A loop leucine of the target, the YlxR domain-containing protein from Bacillota, stood out in the binding site because both chains of the starting antibody Fv converged on it. All structures were predicted, and effects on binding were inferred from scoring the modelled interfaces, not measured.

Target sequence: MIKKEKRIPLRKCTICGEHKDKFNLIRVVKNKDEGISVDLTYKKNGRGAYICKSMECYEKAKKSSRLKNALQSNIDEKIYEKIKEIIMNS

Starting Fv: VH: QVQLVQSGAEVKKPGASVKVSCKASGYNFYSYNYNWVRQAPRQGLEWMGMINPYDGRTRYAQKFKDRVTMTRDTSTSTVYMELSSLRSEDTAVYYCARQSHGPIDSQSDYWGQGTLVTVSS VL: DIVMTQTPLSLSVTPGQPASISCRSSESITFLSEYNLLYWYLHKPGQPPQLLIYLASNRASGVPDRFSGSGSGTDFTLKISRVEAEDVGVYYCMQGKRGSLTFGGGTKVEIK

Predicted structure:
């Protein structure tokens, strides 16, 4: 008998559209307490957007409104700096 | 209840390989990465590598990268560490440990009981 | 690899007295300008290692408040305000930057 295991939910990368497990993506969240932040726990409440851990997706994100539109908020440059640092340390 | 149960002690000759298992239970197998850490007699703790159970991605310590292979079996919620070309200095207790996925969650909060591997001629 | 250097190599402590263990990294282990990726473990004889402190200063669940961690960048300290018999073992610092973990050499704590 094949044992069924609950797999990690997939999320769509806001930039390239690929679906990956959420732990292989970077989550950016909008919530009342912090506004826009990078969610290092994957557990913060609020609207989330996901980005691949790749410099290609990072560069495209910086040049587009996709993250801004997904979170319906302006995105501080410090958020992009954190995304880059996570990618460089992946 | 959270458990990481490792395979039993092994005695090997130089040049052989050993494969240690670590079976997870009591939680979602995919919610953690799995580290392997060893301790040789009178030595400190030494990290060997990590495996992501979802896609099987691994990261190996430079010292072991040419001799270690980490795998998993998702149907049994088990991770494995195989060390090849064994030498007497590979005699150690080998531990598996779980680690949360976050980029700042490099700690291991639960460890297996350890597996003694003895390499002798 | 980031080298972690612990001092002293051993301590012999009268029960109830404080103990202090130093850990220094060969390069900064600060991440995102905010997190010190430094962790302390206790390895007691016959047991697997046990997490004491994460992110330099946070006590793990169930760890008594006589344990405290401090430091930033490259210099870190674990303090035990009053050493008890159950605190005997080898203490290790570990860095977690870049997903490649390295341990310090260990500090053996004994009761005299």
């Amino acid at each position: 008998m094949i044992k069924k295991e609950k797999r990690i939910p997939l999320r769509k990368c806001t930039i390239c559209g690929e679906h990956k497990d959420k732990f292989n993506l970077i989550r950016v969240v909008k919530n009342k307490d912090e506004g826009i932040s990078v969610d290092l726990t994957y557990k913060k409440n609020g609207r989330g957007a996901y980005i691949c851990k790749s410099m290609e997706c990072y560069e495209k994100a910086k040049k587009s409104s996709r993250l801004k539109n997904a979170l319906q908020s302006n995105i501080d440059e410090k958020i992009y700096e954190k995304i880059k640092e996570i990618i460089m340390n992946s | 209840q959270v458990q990481l149960v490792q395979s039993g002690a092994e005695v090997k000759k130089p040049g052989a390989s050993v494969k240690v298992s670590c079976k997870a239970s009591g939680y979602n197998f995919y919610s953690y990465n799995y580290n392997w850490v060893r301790q040789a007699p009178r030595q400190g703790l030494e990290w060997m590598g990590m495996i992501n159970p979802y896609d099987g991605r691994t990261r190996y310590a430079q010292k072991f990268k040419d001799r270690v292979t980490m795998t998993r079996d998702t149907s049994t919620s088990t991770v494995y560490m195989e060390l090849s070309s064994l030498r007497s200095e590979d005699t150690a207790v080998y531990y598996c440990a779980r680690q949360s996925h976050g980029p700042i969650d490099s700690q291991s909060d639960y460890w297996g009981q350890g597996t003694l591997v003895t390499v002798s001629s | 690899d980031i080298v972690m250097t612990q001092t002293p190599l051993s301590l012999s402590v009268t029960p109830g007295q404080p103990a202090s263990i130093s850990c220094r990294s060969s390069e900064s282990i600060t991440f995102l300008s905010e997190y010190n990726l430094l962790y302390w473990y206790l390895h007691k004889p016959g047991q697997p290692p046990q997490l004491l402190i994460y992110l330099a200063s946070n006590r793990a669940s169930g760890v008594p408040d006589r344990f405290s961690g401090s430091g930033s960048g490259t210099d870190f300290t674990l303090k035990i305000s009053r050493v008890e018999a159950e605190d005997v073992g080898v203490y290790y610092c570990m860095q977690g930057k870049r997903g490649s973990l390295t341990f310090g050499g260990g500090t053996k704590v004994e009761i005299k």

Numbering is sequential along each chain, not by an antibody scheme. The leucine, target Leu40, met heavy-chain Pro103 and Ile104 and light-chain Leu32 and Tyr35.

Trial 1 combined heavy-chain p.Tyr54Asn + light-chain p.Tyr35Trp. The CDR-H2 tyrosine had rested on target Arg7 and Asp21, and the CDR-L1 tyrosine on Leu40. Computed binding went down. The tryptophan kept its contact, but the asparagine found no stable partner and the pose shifted, suggesting that it was too small and polar to replace the ring.

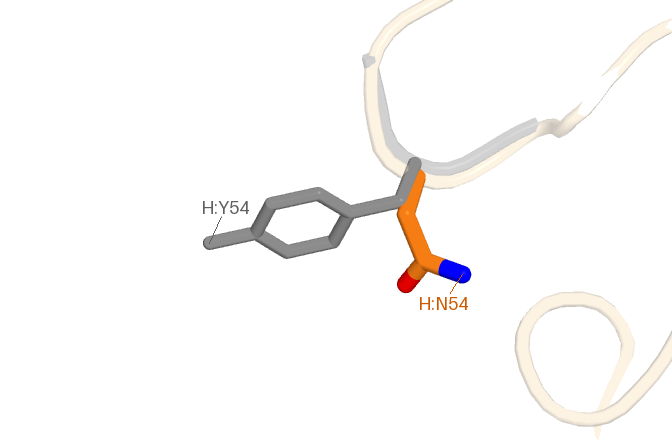
Heavy-chain p.Tyr54Asn is overlaid on the new pose, old side chain gray and new orange, with no target residue (otherwise blue) near enough to draw. The close-ups each come from a single predicted structure, whose polar contacts are dashed; the discussion ignores those that don't recur across predictions.

Trial 2 made light-chain p.Arg98Phe in CDR-L3, where the arginine had grazed target Asn89. The variant was predicted to bind better and became the running best. Phenylalanine only grazed the same residue, so the contacts did not explain the gain.

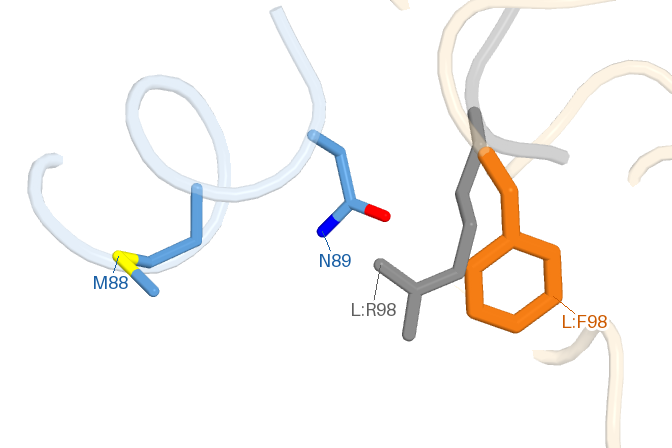
Light-chain p.Arg98Phe is shown with target Met88 and Asn89.

Trial 3 tested light-chain p.Lys97Phe at the adjacent lysine, which had brushed target Glu85 and Asn89. Computed binding fell sharply. The new ring brushed only Asn89, and light-chain Leu32 lost target Ile86. Removing a positive charge near the glutamate may have contributed.

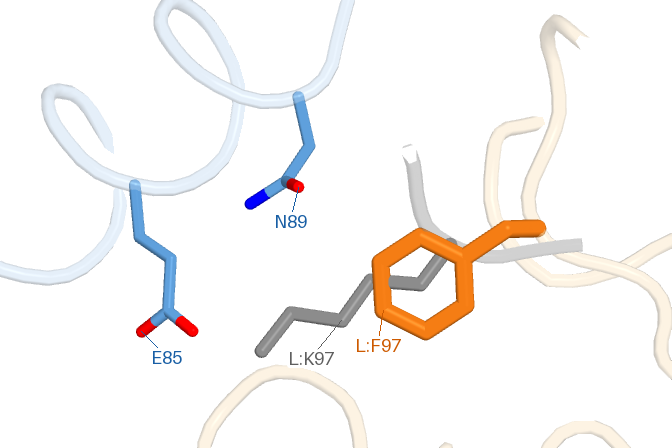
Light-chain p.Lys97Phe is shown with target Glu85 and Asn89.

Trial 4 introduced heavy-chain p.His101Asn in CDR-H3, where the histidine had lain against target Phe23. The result was far inferior by the score. Asparagine scarcely reached Phe23, probably because a small amide could not reproduce the fit between two rings.

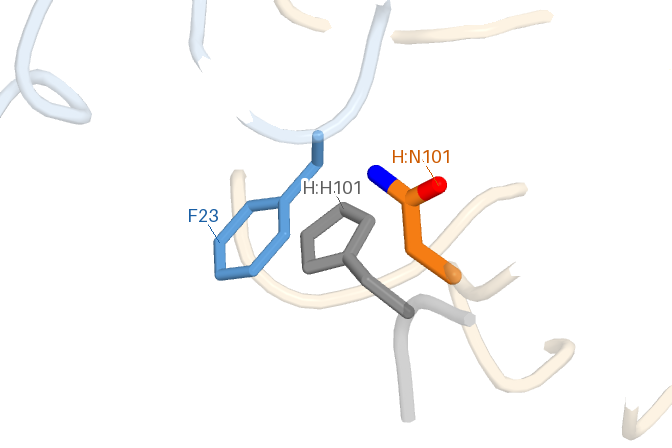
Heavy-chain p.His101Asn appears beside target Phe23.

Trial 5 altered CDR-L1 with light-chain p.Phe31Tyr + p.Ser33His. The phenylalanine had covered Glu85, Ile86 and Asn89 on a target helix, while the serine had just reached Glu85. The pair was predicted to bind much worse. No reliable pose emerged, so neither the added hydroxyl nor the bulkier histidine could be singled out.

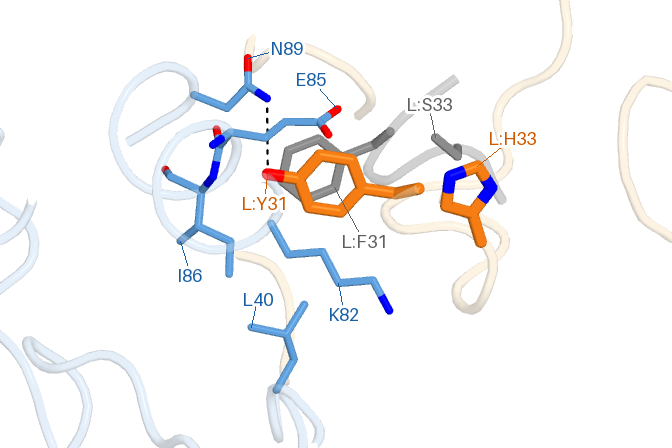
Light-chain p.Phe31Tyr + p.Ser33His is shown with target Leu40, Lys82, Glu85, Ile86 and Asn89.

Trial 6 applied heavy-chain p.Tyr54Ala + p.His101Leu to the tyrosine on target Arg7 and Asp21 and the histidine on target Phe23. Computed binding declined. Alanine made only a backbone hydrogen bond to Arg7, while leucine stayed against Phe23. Losing either ring could have been responsible.

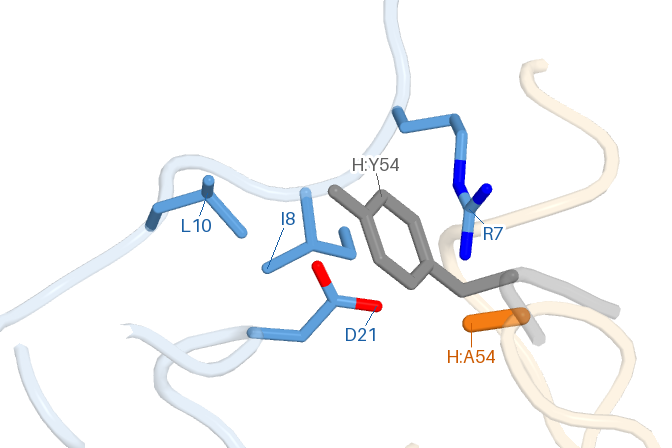
Heavy-chain p.Tyr54Ala appears with target Arg7, Ile8, Leu10 and Asp21.

Trial 7 paired heavy-chain p.Tyr30Leu + p.Tyr54Trp. The first tyrosine, in CDR-H1, had touched target Arg7 and Ile8, and the second Arg7 and Asp21. This design was inferior by the score. Leucine retained target Ile8, and tryptophan spread across Ile8, Leu10, Lys20, Asp21 and Asn24. The broader coverage apparently did not offset lost packing on target Arg7 and lost CDR-H1 hydrogen bonds to target Glu5 and Lys6.

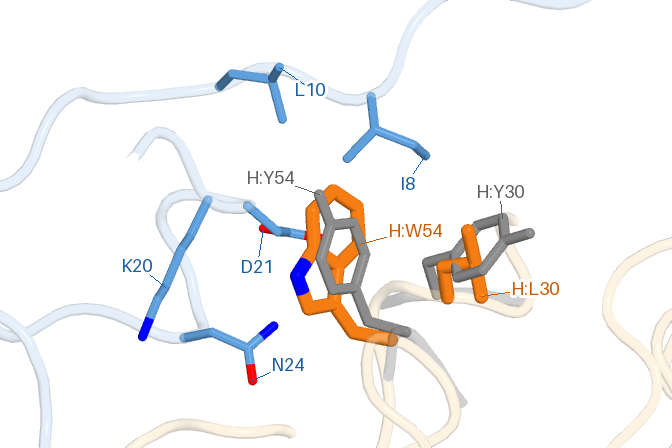
Heavy-chain p.Tyr30Leu + p.Tyr54Trp is overlaid on the new pose with target Ile8, Leu10, Lys20, Asp21 and Asn24.

Trial 8 made heavy-chain p.Tyr30Gln + light-chain p.Gly99Gln, replacing the ring on target Arg7 and Ile8 and a CDR-L3 glycine that had skimmed target Asn89. Computed binding dropped steeply. In a shifted pose, the heavy-chain glutamine only brushed target Asn24, and the light-chain glutamine met target Ser90. The tyrosine may have helped hold CDR-H1 in place.

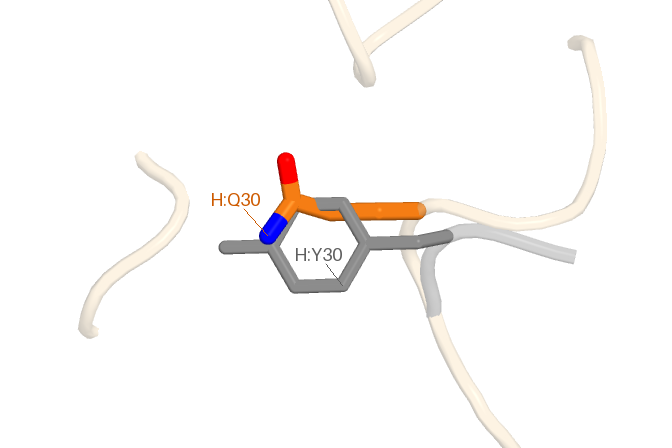
Heavy-chain p.Tyr30Gln is overlaid on the new pose, with no target residue in drawing range.

Trial 9 tested heavy-chain p.Tyr30Leu + p.Tyr54Asn at the two tyrosines covering target Arg7, Ile8 and Asp21. The variant was predicted to bind far worse. The pose moved, and both new side chains merely grazed target Asn24. Hydrogen bonds gained elsewhere, to target Asp21 and Met88, seemed a poor substitute for the lost packing.

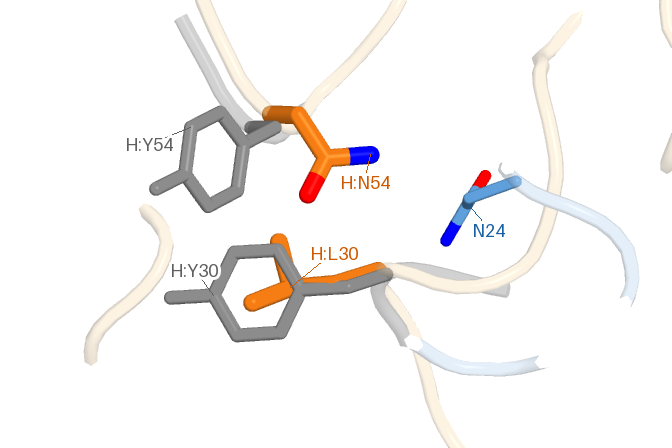
Heavy-chain p.Tyr30Leu + p.Tyr54Asn is overlaid on the new pose with target Asn24.

Trial 10 introduced light-chain p.Gly96Ser at a CDR-L3 position without lasting target contact. Computed binding went down. Serine lightly touched target Asn89, and light-chain Phe98 and Gly99 gained backbone hydrogen bonds to it, which left the decline unexplained.

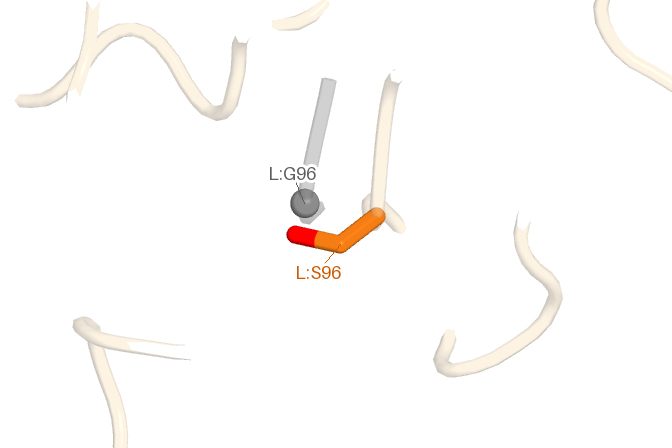
Light-chain p.Gly96Ser is shown with no target residue near enough to draw.

Trial 11 combined heavy-chain p.Tyr54Leu + light-chain p.Asn36Ser. The tyrosine had rested on target Arg7 and Asp21, whereas the CDR-L1 asparagine had no regular partner. The design was superior by the score and became the running best, retaining light-chain Phe98. Leucine settled against target Ile8, Asp21 and Phe23, serine stayed clear of the target, and heavy-chain Asp55 no longer sat near the like-charged target Asp21. Hydrophobic fit and reduced repulsion were plausible causes, although neither replacement was tested alone and several inferior variants had also separated those charges.

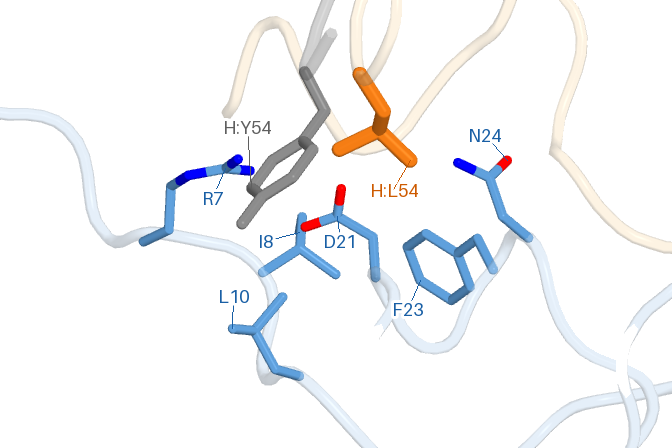
Heavy-chain p.Tyr54Leu appears with target Arg7, Ile8, Leu10, Asp21, Phe23 and Asn24.

Trial 12 made heavy-chain p.Pro103Arg + light-chain p.Gly96Ser. The CDR-H3 proline had sat on target Leu40 and Ile86, and the glycine by then skimmed Asn89. The pair was predicted to bind worse. Arginine lay against target Phe23 and Tyr42 instead, while serine still skimmed Asn89. Giving up the proline's compact hydrophobic contacts may have outweighed a new salt bridge between heavy-chain Asp105 and target Lys43.

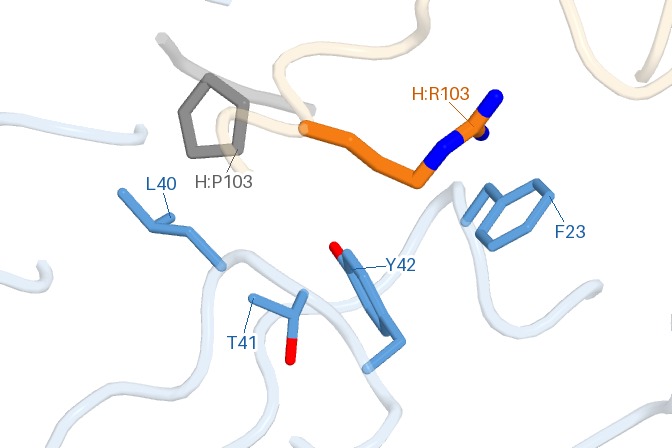
Heavy-chain p.Pro103Arg is overlaid on the new pose with target Phe23, Leu40, Thr41 and Tyr42.

Trial 13 tested heavy-chain p.Tyr32Phe + p.Gly102Leu. The CDR-H1 tyrosine had no consistent contact, and the CDR-H3 glycine had brushed target Leu40 and Tyr42. Computed binding was essentially unchanged, and the running best was kept. Phenylalanine remained unengaged, while the new leucine met target Thr41 and Tyr42. That gain was perhaps cancelled by heavy-chain Leu54 losing target Phe23.

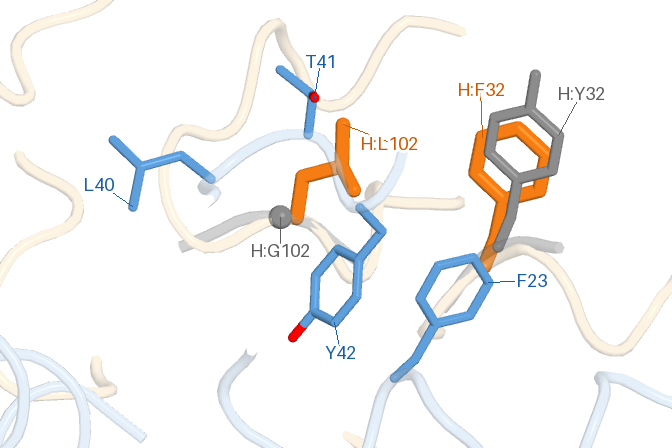
Heavy-chain p.Tyr32Phe + p.Gly102Leu appears with target Phe23, Leu40, Thr41 and Tyr42.

Trial 14 examined heavy-chain p.His101Leu alone, at the histidine facing target Phe23. The variant was far inferior by the score. Leucine still touched Phe23, but heavy-chain Leu54 lost that residue and heavy-chain Asp55 lost its hydrogen bond to target Asn24. Together with trial 4, this suggested that the flat, polar ring gave a fit that neither an amide nor an aliphatic side chain supplied.

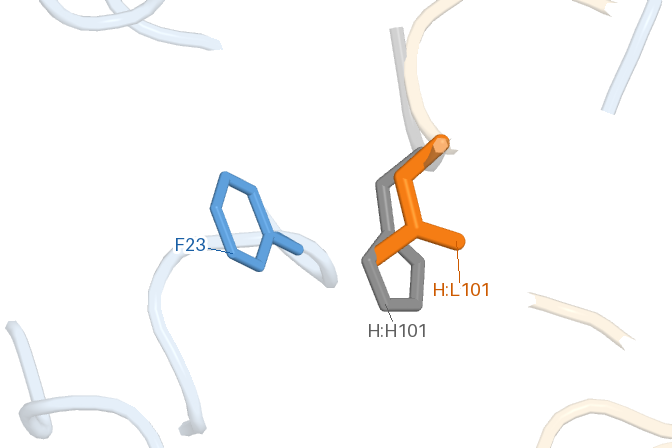
Heavy-chain p.His101Leu appears beside target Phe23.

Trial 15 joined heavy-chain p.Asn52Tyr + light-chain p.Phe31Thr. The CDR-H2 asparagine had hydrogen-bonded to target Asn24, and the phenylalanine had covered target Glu85, Ile86 and Asn89. Computed binding went down markedly. The pose shifted, with tyrosine bonding to the backbone of target Ser90 and threonine keeping only Glu85. Either the lost hydrogen bond or the reduced helix coverage could have mattered.

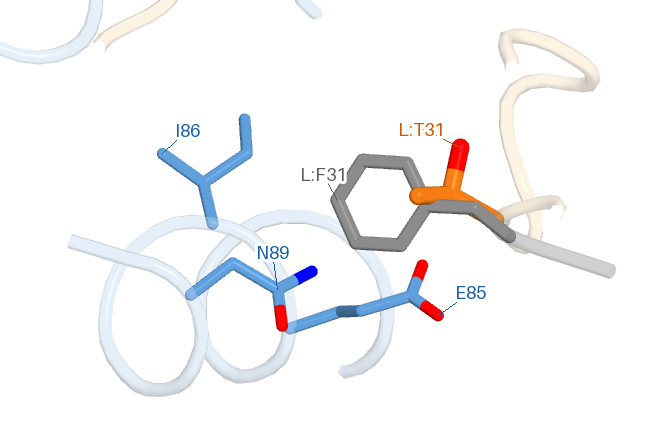
Light-chain p.Phe31Thr is shown with target Glu85, Ile86 and Asn89.

Trial 16 applied heavy-chain p.Pro103Leu + light-chain p.Phe31Leu to the proline on target Leu40 and Ile86 and the phenylalanine on the target helix. The result was predicted to bind worse. The heavy-chain leucine made no persistent contact, and the light-chain leucine held only target Glu85 and Asn89. Both positions had lost Ile86, suggesting that shape mattered as well as hydrophobicity.

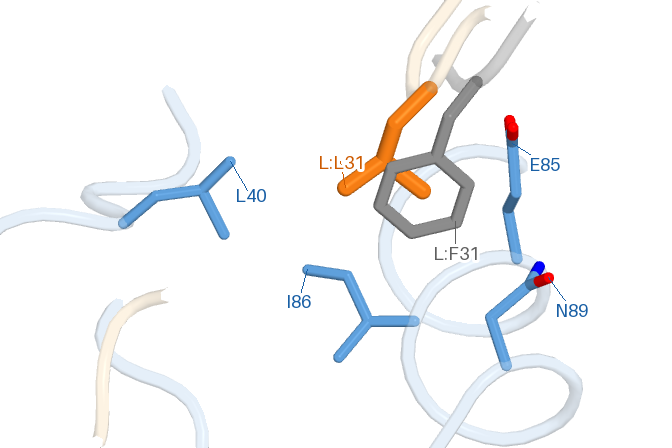
Light-chain p.Phe31Leu is shown with target Leu40, Glu85, Ile86 and Asn89.

Trial 17 combined heavy-chain p.Ile104Gln + light-chain p.Phe98Tyr. The CDR-H3 isoleucine had pressed against target Leu40, and the phenylalanine had grazed target Asn89. By the score, the design was inferior. In a different pose, glutamine only brushed target Phe23 and Tyr42, while tyrosine still grazed Asn89. A polar amide was probably a poor partner for Leu40.

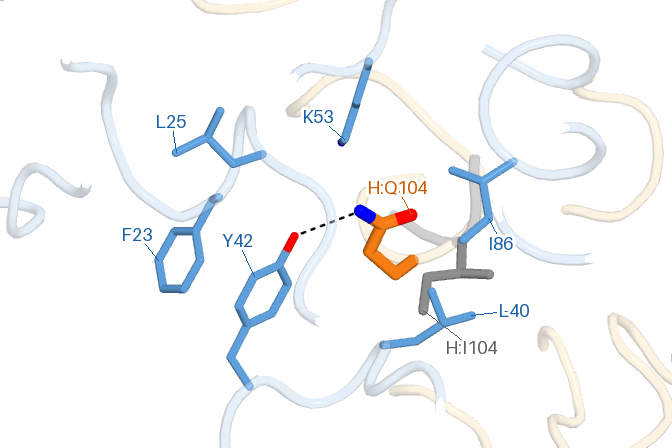
Heavy-chain p.Ile104Gln is overlaid on the new pose with target residues including Phe23, Leu40, Tyr42 and Ile86.

Trial 18 made heavy-chain p.His101Leu + p.Pro103Arg, replacing the histidine on target Phe23 and the proline on target Leu40 and Ile86. Computed binding fell greatly. Both new side chains met Phe23, and arginine also reached target Tyr42. CDR-H2 lost packing on target Ile8 and Phe23 and a hydrogen bond to Asn24, a pattern resembling trial 14 that again implicated removal of the histidine.

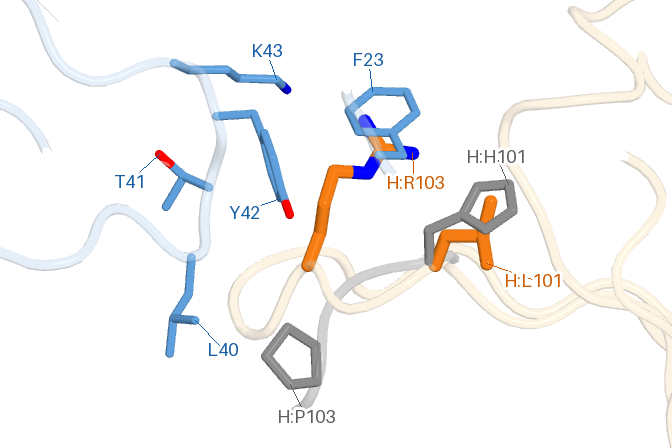
Heavy-chain p.His101Leu + p.Pro103Arg is overlaid on the new pose with target Phe23, Leu40, Thr41, Tyr42 and Lys43.

The overall best was the trial 11 design, carrying heavy-chain p.Tyr54Leu + light-chain p.Asn36Ser + light-chain p.Arg98Phe. It was predicted to bind far better than the start, with a confidently modelled interface.

Final Fv: VH: QVQLVQSGAEVKKPGASVKVSCKASGYNFYSYNYNWVRQAPRQGLEWMGMINPLDGRTRYAQKFKDRVTMTRDTSTSTVYMELSSLRSEDTAVYYCARQSHGPIDSQSDYWGQGTLVTVSS VL: DIVMTQTPLSLSVTPGQPASISCRSSESITFLSEYSLLYWYLHKPGQPPQLLIYLASNRASGVPDRFSGSGSGTDFTLKISRVEAEDVGVYYCMQGKFGSLTFGGGTKVEIK

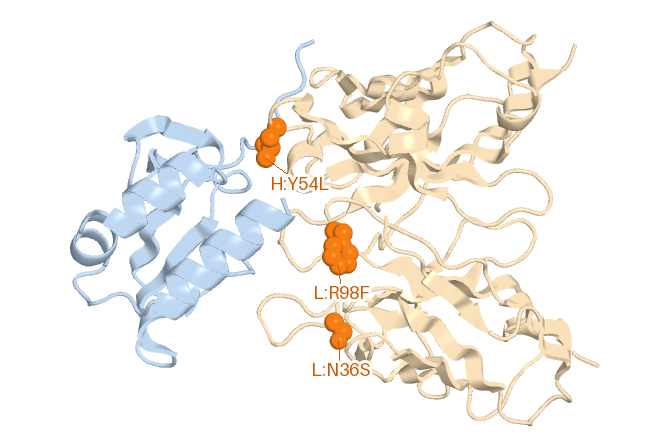
The final complex is shown with the target pale blue, the binder pale orange and the replaced side chains as orange spheres.

The predictions favored closely fitted hydrophobic side chains around target Leu40 and Ile86: heavy-chain Pro103 and Ile104, and light-chain Phe31, Leu32 and Tyr35. On the other side, they favored heavy-chain His101 against target Phe23, aromatic heavy-chain Tyr30 on target Ile8, and medium-sized, nonpolar heavy-chain Leu54 bridging those two target residues. Heavy-chain Asn52 and Asp55 supplied hydrogen bonds to target Asn24. At the edge, light-chain position 98 scored better as phenylalanine than arginine, while light-chain Gly96 and Lys97 were better retained. Only these edge positions and the histidine were tested singly, so the other preferences were less certain.

The predictions disfavored replacing that histidine, placing polar or charged side chains at the Leu40 patch, and trading established packing for extra hydrogen bonds or bulk elsewhere.